The binder covers a patch of a DUF7709 domain-containing protein where several helical stretches meet a short loop, with another loop to one side. The surface is largely polar and carries both acidic and basic side chains.

The target's sequence is MESKISTQHNQQLAQINQKIIADGETLPSVMLKDGSSVQTGTVATMLHNINLYNAGQRGTVETELELAIPTLFKVGLFDLFVPDEWLSDGNSGRQFVGRKAKEFLANKVNK

The starting binder, an antibody Fv, is VH: QVQLVQSGAEVKKPGASVKVSCKASGYTFTSYALNWVRQAPGQGLEWIGVIVPKNGLTWLDQKFKDRVTITVDKSTSTAYMELSSLRSEDTAVYYCARLVGERSYFDYWGQGTLVTVSS VL: EIVLTQSPATLSLSPGERATLSCRASESLAGTDFSYLNWFQQKPGQPPKLLIHAASELASGVPSRFSGSGSGTDFTLTISSLEPEDFAVYFCQQGYKLPRTFGGGTKVEIK

Backbone model:
Amino acid sequence: MESKISTQHNQQLAQINQKIIADGETLPSVMLKDGSSVQTGTVATMLHNINLYNAGQRGTVETELELAIPTLFKVGLFDLFVPDEWLSDGNSGRQFVGRKAKEFLANKVNK
Amino acid sequence: QVQLVQSGAEVKKPGASVKVSCKASGYTFTSYALNWVRQAPGQGLEWIGVIVPKNGLTWLDQKFKDRVTITVDKSTSTAYMELSSLRSEDTAVYYCARLVGERSYFDYWGQGTLVTVSS
Amino acid sequence: EIVLTQSPATLSLSPGERATLSCRASESLAGTDFSYLNWFQQKPGQPPKLLIHAASELASGVPSRFSGSGSGTDFTLTISSLEPEDFAVYFCQQGYKLPRTFGGGTKVEIK
Repeated sequence: MESKISTQHNQQLAQINQKIIADGETLPSVMLKDGSSVQTGTVATMLHNINLYNAGQRGTVETELELAIPTLFKVGLFDLFVPDEWLSDGNSGRQFVGRKAKEFLANKVNK
Repeated sequence: QVQLVQSGAEVKKPGASVKVSCKASGYTFTSYALNWVRQAPGQGLEWIGVIVPKNGLTWLDQKFKDRVTITVDKSTSTAYMELSSLRSEDTAVYYCARLVGERSYFDYWGQGTLVTVSS
Repeated sequence: EIVLTQSPATLSLSPGERATLSCRASESLAGTDFSYLNWFQQKPGQPPKLLIHAASELASGVPSRFSGSGSGTDFTLTISSLEPEDFAVYFCQQGYKLPRTFGGGTKVEIK
């Protein structure tokens, strides 16, 4: 079992992703062709949290960005934009995500 | 040689506005958030707000949200803070400070701009 | 907002003595990797000068007699042997959450 992508994990993301949608709305999880489930809205919430990070917000924002990493890999974000590309100067929130993505890969077998 | 050079001292009457400038040099202006902090005479430091120069987004302390506007001119690497409806308690030295985002600290400060509000 | 409480308000010491300054936060400043507590020195008529970031990391050019410790909510700045130029006001500052907040300061004055 991949402890990073679970029903509980998707429920945590659903709660976090509430910050980018109107009150009373919900974002569904969707099943991918490989049978796994991913929480929608996670890329948009990451972009919101990167802006907060760049302004100097930490703590919960860090936790929320880190929580998104497994789903961001699952949906192919880091296939399109490999983690090293996120480490450029001028965007500390992107750098944080890039570092956490690299840490995620290092905790798995070499790709 | 990072430098933040602020505009000169201002004397204002209550109800007026003041616009303080902060010109950055020696680094890539759009790579660091720029903060405004003030210090009333004999008092501690009070954060006013922050701007991210790359996209112009700002976050302001709630105390100031209706009276402060923070802007940048990327072509001159200059930040501005405008405080309106001045009161005597706004008398302070106003600083700009550069945020190092990774560790969330201010590494360089402007020299400060004294704003005096008196009848 | 996060309240930072510094003690003592004034510390009267002689050159060569050890100074110990305290900063307590109203909530944890711990991020995923370190605590977001900074220390500044301020002399009359000057802007603050960074001494310590991330609770314990010495800023560039700061003498090794300065050290920082603590995590979470309780933080300490230590000056191992006071030099004449160290008589100043010291502020802690949190980089954890917006709005940014500062401690009330500790004045280190010559006895």

Heavy and light chain residues carry the prefixes H: and L:, target residues have no prefix, and numbering runs sequentially along each chain. The structures and outcomes all come from computation, with nothing measured at the bench. Each variant is compared with the parent, meaning the best design up to that point.

What does L:D33E do in CDR-L1? It is expected to enhance affinity. The aspartate forms a salt bridge with K100. Glutamate, one methylene longer, keeps that pairing, also bridges to R99, and lies against F96 and K100. Next door, L:T32 gains a backbone hydrogen bond to E62. The longer reach into this basic helix seems to outweigh the approach to acidic E62 and E103. This variant becomes the parent.

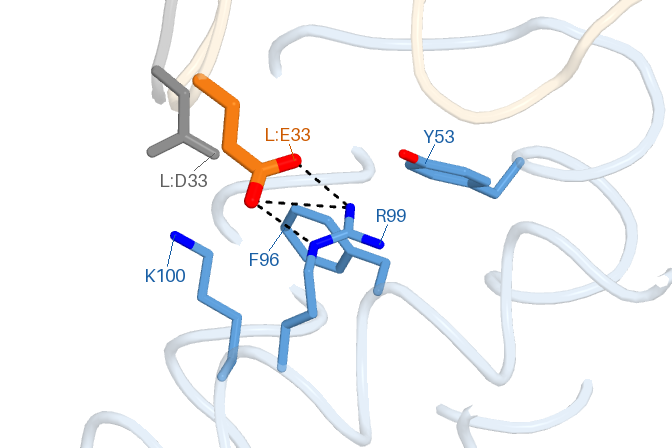
L:D33E beside F96, R99 and K100, with the old side chain gray, the new one orange and target residues blue. The close-ups each come from a single predicted structure, whose polar contacts are dashed; only those that persist from model to model count as bonds in the text.

How does H:S31F/H:Y32G/L:Y36E/L:K97S fare? Computed binding goes down. L:Y36 rests on R58 and E62 and hydrogen bonds to E62, whereas glutamate keeps the R58 contact but sets a negative charge near E62. H:F31 meets G90 as serine did, and H:G32 and L:S97 only graze the target. CDR-H3 gains hydrogen bonds to R58 and G56, but L:T32 loses one to E62 and L:E33 leaves F96. Charge repulsion is a plausible cost, though the edits cannot be separated. The parent stays.

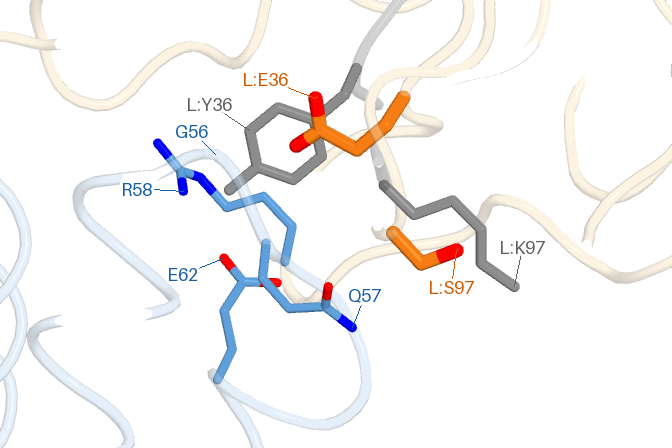
L:Y36E and L:K97S with G56, Q57, R58 and E62.

What comes of H:E102H/L:G95Q/L:Y96W/L:L98Y? Predicted affinity falls sharply, and the model no longer places the binder reliably. In the parent, H:E102 touches R99 while CDR-L3 follows the target's short loop. L:G95 skims G56 and R58, L:Y96 bonds backbone to backbone with R58, and L:L98 sits on A55 and Q57. Enlarging all three light chain residues may crowd this close fit.

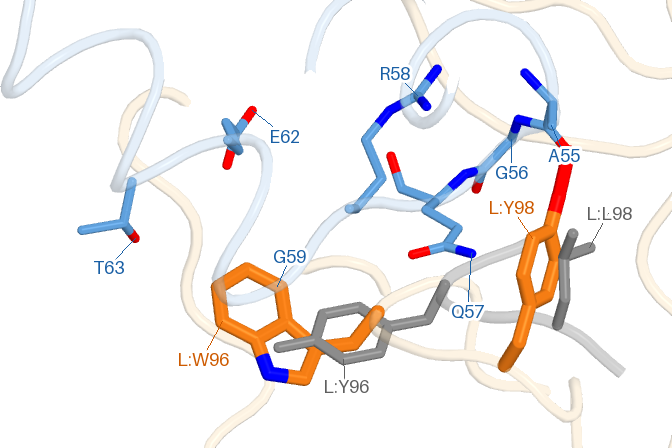
L:Y96W and L:L98Y along the target stretch from A55 to G59.

And H:G101E, on its own in CDR-H3? It is a far poorer predicted binder, with no dependable docked structure. The parent's glycine hydrogen bonds to R58 through its backbone. An acid near an arginine might look attractive, but glycine fits spaces and adopts backbone angles that other residues cannot, and the bond may rely on that.

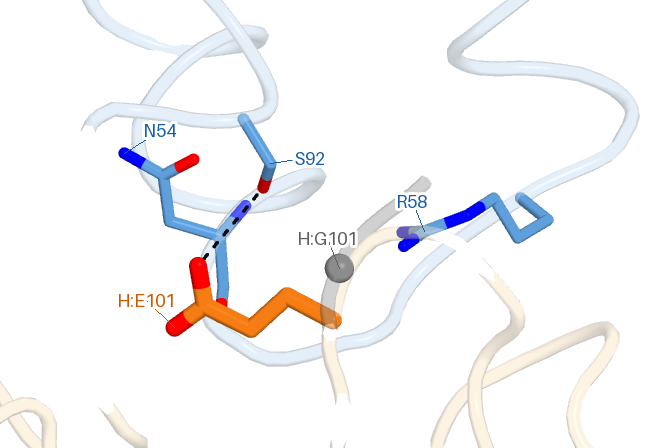
H:G101E near N54, R58 and S92.

Does L:T32H change anything? Computed binding stays about level. Threonine touches E62 and hydrogen bonds to it, including through the backbone. Histidine keeps the backbone bond, spreads onto T63, E66 and F96, and hydrogen bonds to T63 and E66. The contacts do not explain why this wider footprint earns nothing. The parent keeps its threonine.

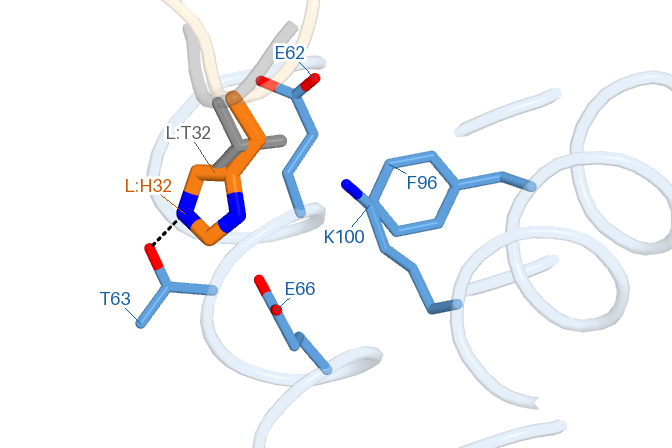
L:T32H among E62, T63, E66 and F96.

What happens with H:L57M/H:G101W/H:S104Q/L:L98R? The set is predicted to weaken binding greatly, leaving the binder's position uncertain. In the parent, H:L57 lies against N51, H:G101 and H:S104 meet R58, and L:L98 covers A55 and Q57. Tryptophan in place of the glycine is a suspect, given the glutamate result, but a long, charged arginine could also fit badly where leucine sat.

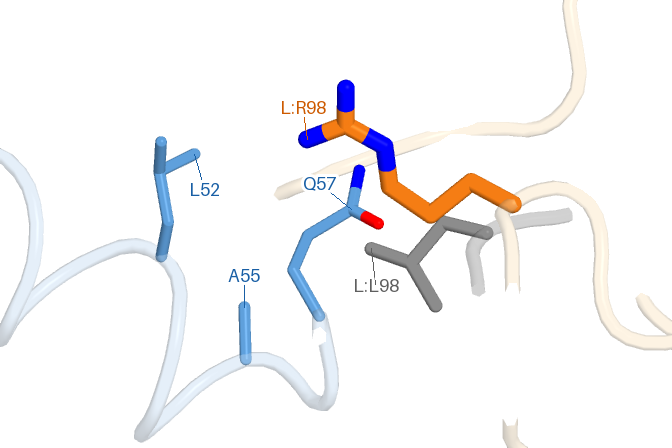
L:L98R near L52, A55 and Q57, with the variant laid onto the parent's pose.

What about H:G101F? Computed binding drops steeply, and no trustworthy complex emerges. Phenylalanine is uncharged, so the glutamate result is unlikely to be a matter of charge alone. All the replacements so far suggest that the backbone bond to R58 needs glycine's small size or flexibility.

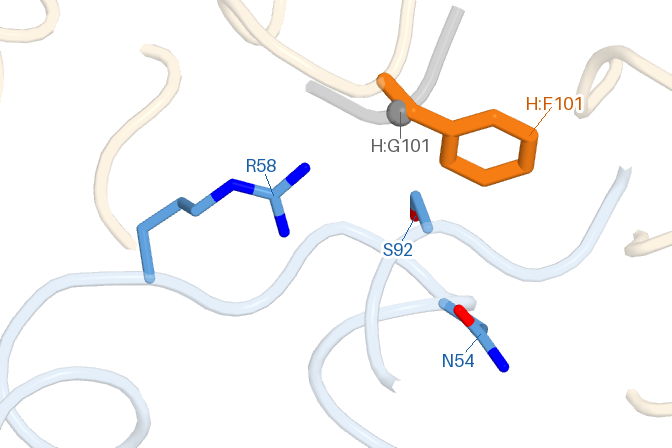
H:G101F with N54, R58 and S92.

How does the design respond to H:S104R? The edit is expected to reduce affinity severely, and the binding arrangement becomes unclear. This CDR-H3 serine sits against R58. Arginine would bring much more bulk, along with a positive charge beside another, and either could disturb the fit.

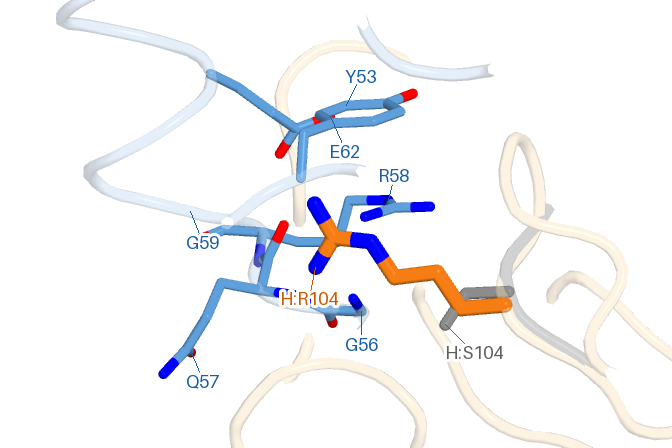
H:S104R by G56, Q57 and R58, with the variant superimposed on the parent's pose.

Where does H:V50P/H:L57P/L:G31D/L:E33R lead? To a much poorer predicted binder that the model cannot dock with confidence. L:E33R reverses the charge that pairs with R99 and K100, and L:G31D puts an acid where glycine brushes E62. The prolines replace CDR-H2 residues that graze A55 and touch N51, and they may distort the backbone. Any of these could contribute.

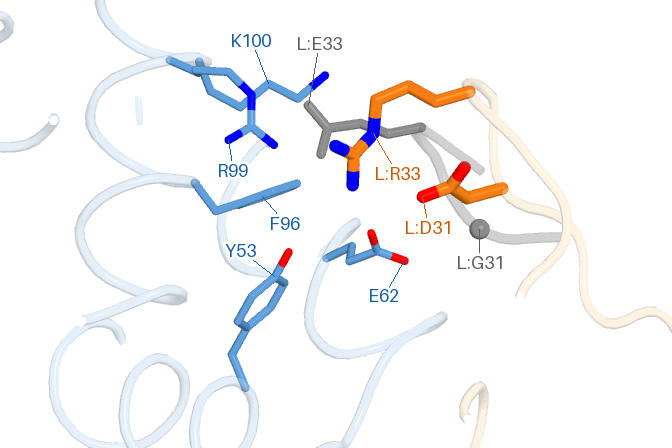
L:E33R and L:G31D with E62, F96, R99 and K100.

What is the effect of H:S31G/H:V50Y/L:E33L/L:Y96H? Predicted affinity falls a long way, with no reliable placement on the target. Leucine might still lie against F96, but it cannot form the glutamate's salt bridges to R99 and K100. The variant also removes the serine by G90, adds bulk near A55 and replaces the tyrosine over G59, so the lost charge is only one candidate.

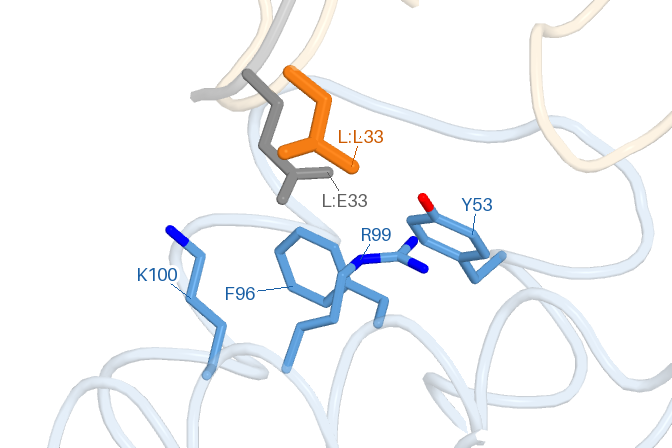
L:E33L facing F96, R99 and K100.

What does H:S104D do? It is predicted to weaken binding drastically, and no convincing complex forms. Aspartate could in principle pair with R58, which the serine touches. Since both charges fare badly here, limited room or the cost of burying a charge is a likelier explanation than the sign of the charge.

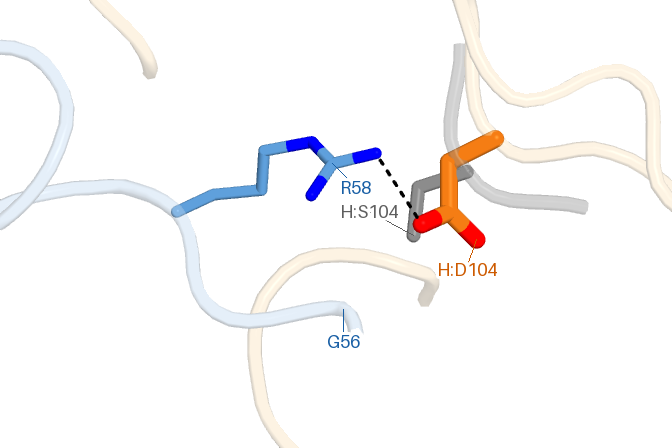
H:S104D next to G56 and R58.

How does H:Y32R/H:L57K/H:L99F/L:Y36F turn out? Computed binding goes up. H:L99 only skims N54, A55 and G56, while phenylalanine settles onto G56, where the lack of a side chain leaves backbone exposed to a flat ring. L:F36 stays on R58 but gives up the tyrosine's contact and hydrogen bond with E62. H:K57 has less contact with N51 than leucine had, H:R32 finds no steady partner, just like the tyrosine before it, and H:V52 loses N54. Closer packing on G56 may supply the gain, but no variant isolates it. All four edits pass into the new parent.

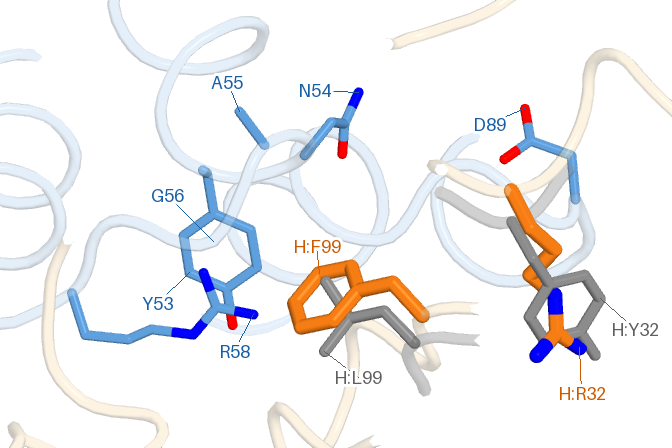
H:L99F and H:Y32R with N54, A55, G56, R58 and D89.

What follows from H:S104N? Predicted affinity falls, although the binder remains docked. In this parent the serine only brushes G56 and R58. Asparagine presses on R58 and H:E102 gains a contact with S92, but L:T32 loses a hydrogen bond to E66. Even a modest, neutral enlargement may shift the binder, which fits the idea that space here is tight. Serine is retained.

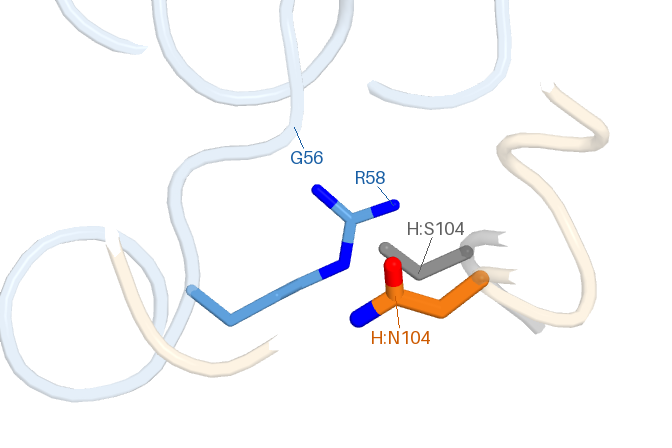
H:S104N alongside G56 and R58.

What does H:V50S/L:G31Y/L:Y96H/L:L98Y bring? The set is expected to reduce affinity heavily, and the modelled placement is unreliable. H:V50 and L:G31 make only glancing contact with A55 and E62, whereas L:Y96 and L:L98 hold the target loop by its R58 and Q57. Backbone bonds can survive a substitution, but new side chains may push them out of line. The individual effects remain unknown.

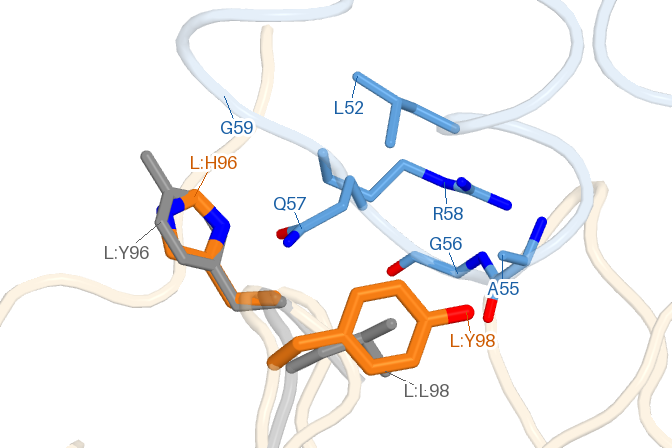
L:Y96H and L:L98Y along A55 to G59, with the variant overlaid on the parent's pose.

And L:Y96P by itself? Computed binding plunges, with no well-defined complex. The tyrosine lies over G59 and shares a backbone hydrogen bond with R58. Proline removes the aromatic ring, lacks an amide hydrogen and restricts the backbone, so it could upset both interactions.

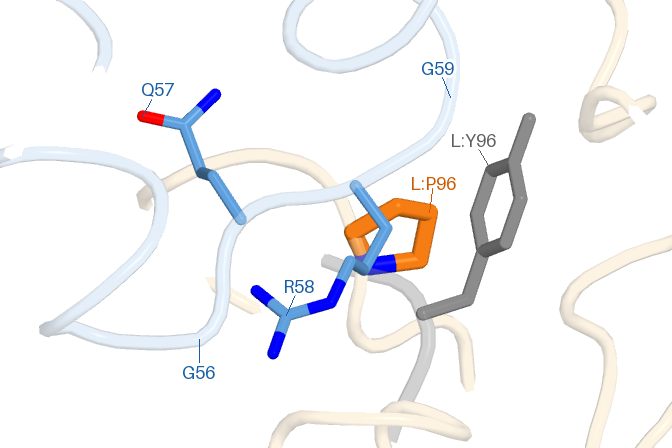
L:Y96P beside G56, Q57, R58 and G59.

What results from H:F99V/H:S104I/L:T32N/L:K97S? This is a far poorer predicted binder, and its position on the target is unresolved. Valine removes the ring on G56, and isoleucine enlarges the sensitive serine near R58. Asparagine replaces a threonine that hydrogen bonds to E62 and E66, while L:K97 has only slight contact with G56 and Q57 to lose. Earlier variants make H:S104I a suspect without proving it responsible.

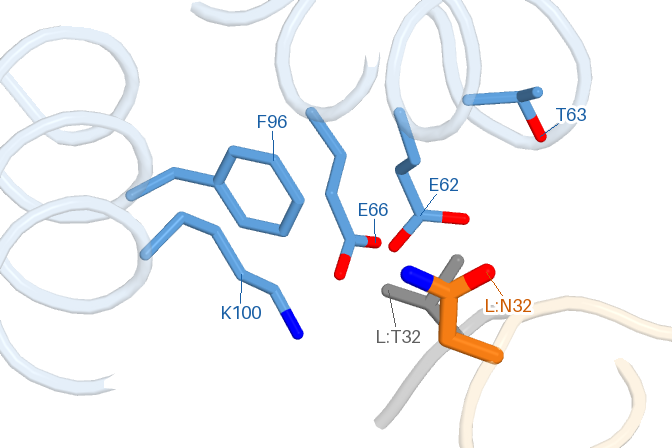
L:T32N near E62, T63 and E66.

What does H:V52L do in CDR-H2? It is predicted to strengthen binding. The parent's valine touches only A55. Leucine keeps that contact and extends to N51 and N54, probably filling space along the helix without adding a charge or a polar group in need of a partner. The edit is kept.

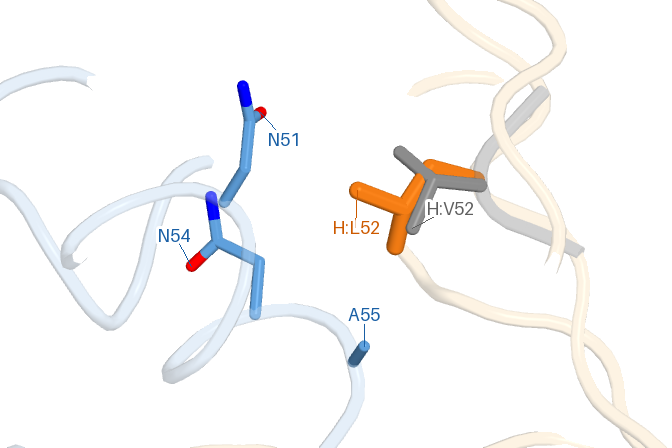
H:V52L against N51, N54 and A55.

The best design overall carries H:Y32R/H:V52L/H:L57K/H:L99F/L:D33E/L:Y36F. It is a far better predicted binder than the start, with moderate confidence in its modelled interface. In that structure H:R32 forms a salt bridge with D89, and H:N55 hydrogen bonds to N51.

Its sequence is VH: QVQLVQSGAEVKKPGASVKVSCKASGYTFTSRALNWVRQAPGQGLEWIGVILPKNGKTWLDQKFKDRVTITVDKSTSTAYMELSSLRSEDTAVYYCARFVGERSYFDYWGQGTLVTVSS VL: EIVLTQSPATLSLSPGERATLSCRASESLAGTEFSFLNWFQQKPGQPPKLLIHAASELASGVPSRFSGSGSGTDFTLTISSLEPEDFAVYFCQQGYKLPRTFGGGTKVEIK

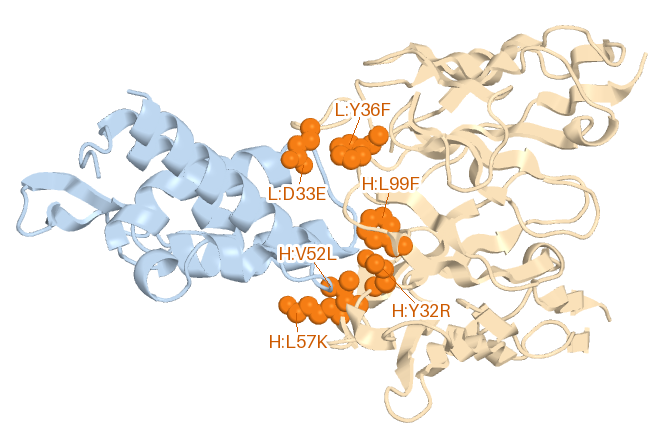
The whole final complex, with the target pale blue, the binder pale orange and side chains that differ from the start as orange spheres.

So what does this target want from a binder? The predictions favor a close fit around the G56 to G59 loop, held by backbone hydrogen bonds from H:G101, L:Y96 and L:L98 and by the bond from L:R100 to the backbone of G56. Glycine is preferred at H:101 and the small, neutral serine at H:104. Aromatic rings at H:99, L:36 and L:96 cover G56, R58 and G59, although the phenylalanines were introduced only as part of a set.

On either side of the loop, the predictions favor nonpolar cover for the N51 to A55 helix, from H:L52 and H:W59, and a glutamate at L:33 long enough to reach both R99 and K100. Threonine and histidine do about equally well at L:32, beside E62.

They disfavor bulk or charge at H:101 and H:104, and proline at L:96. With less certainty, because the edits came in groups, they also argue against losing the acid at L:33, placing acids next to E62 at L:31 or L:36, and enlarging L:L98. Added contacts alone do not guarantee a rise in predicted affinity.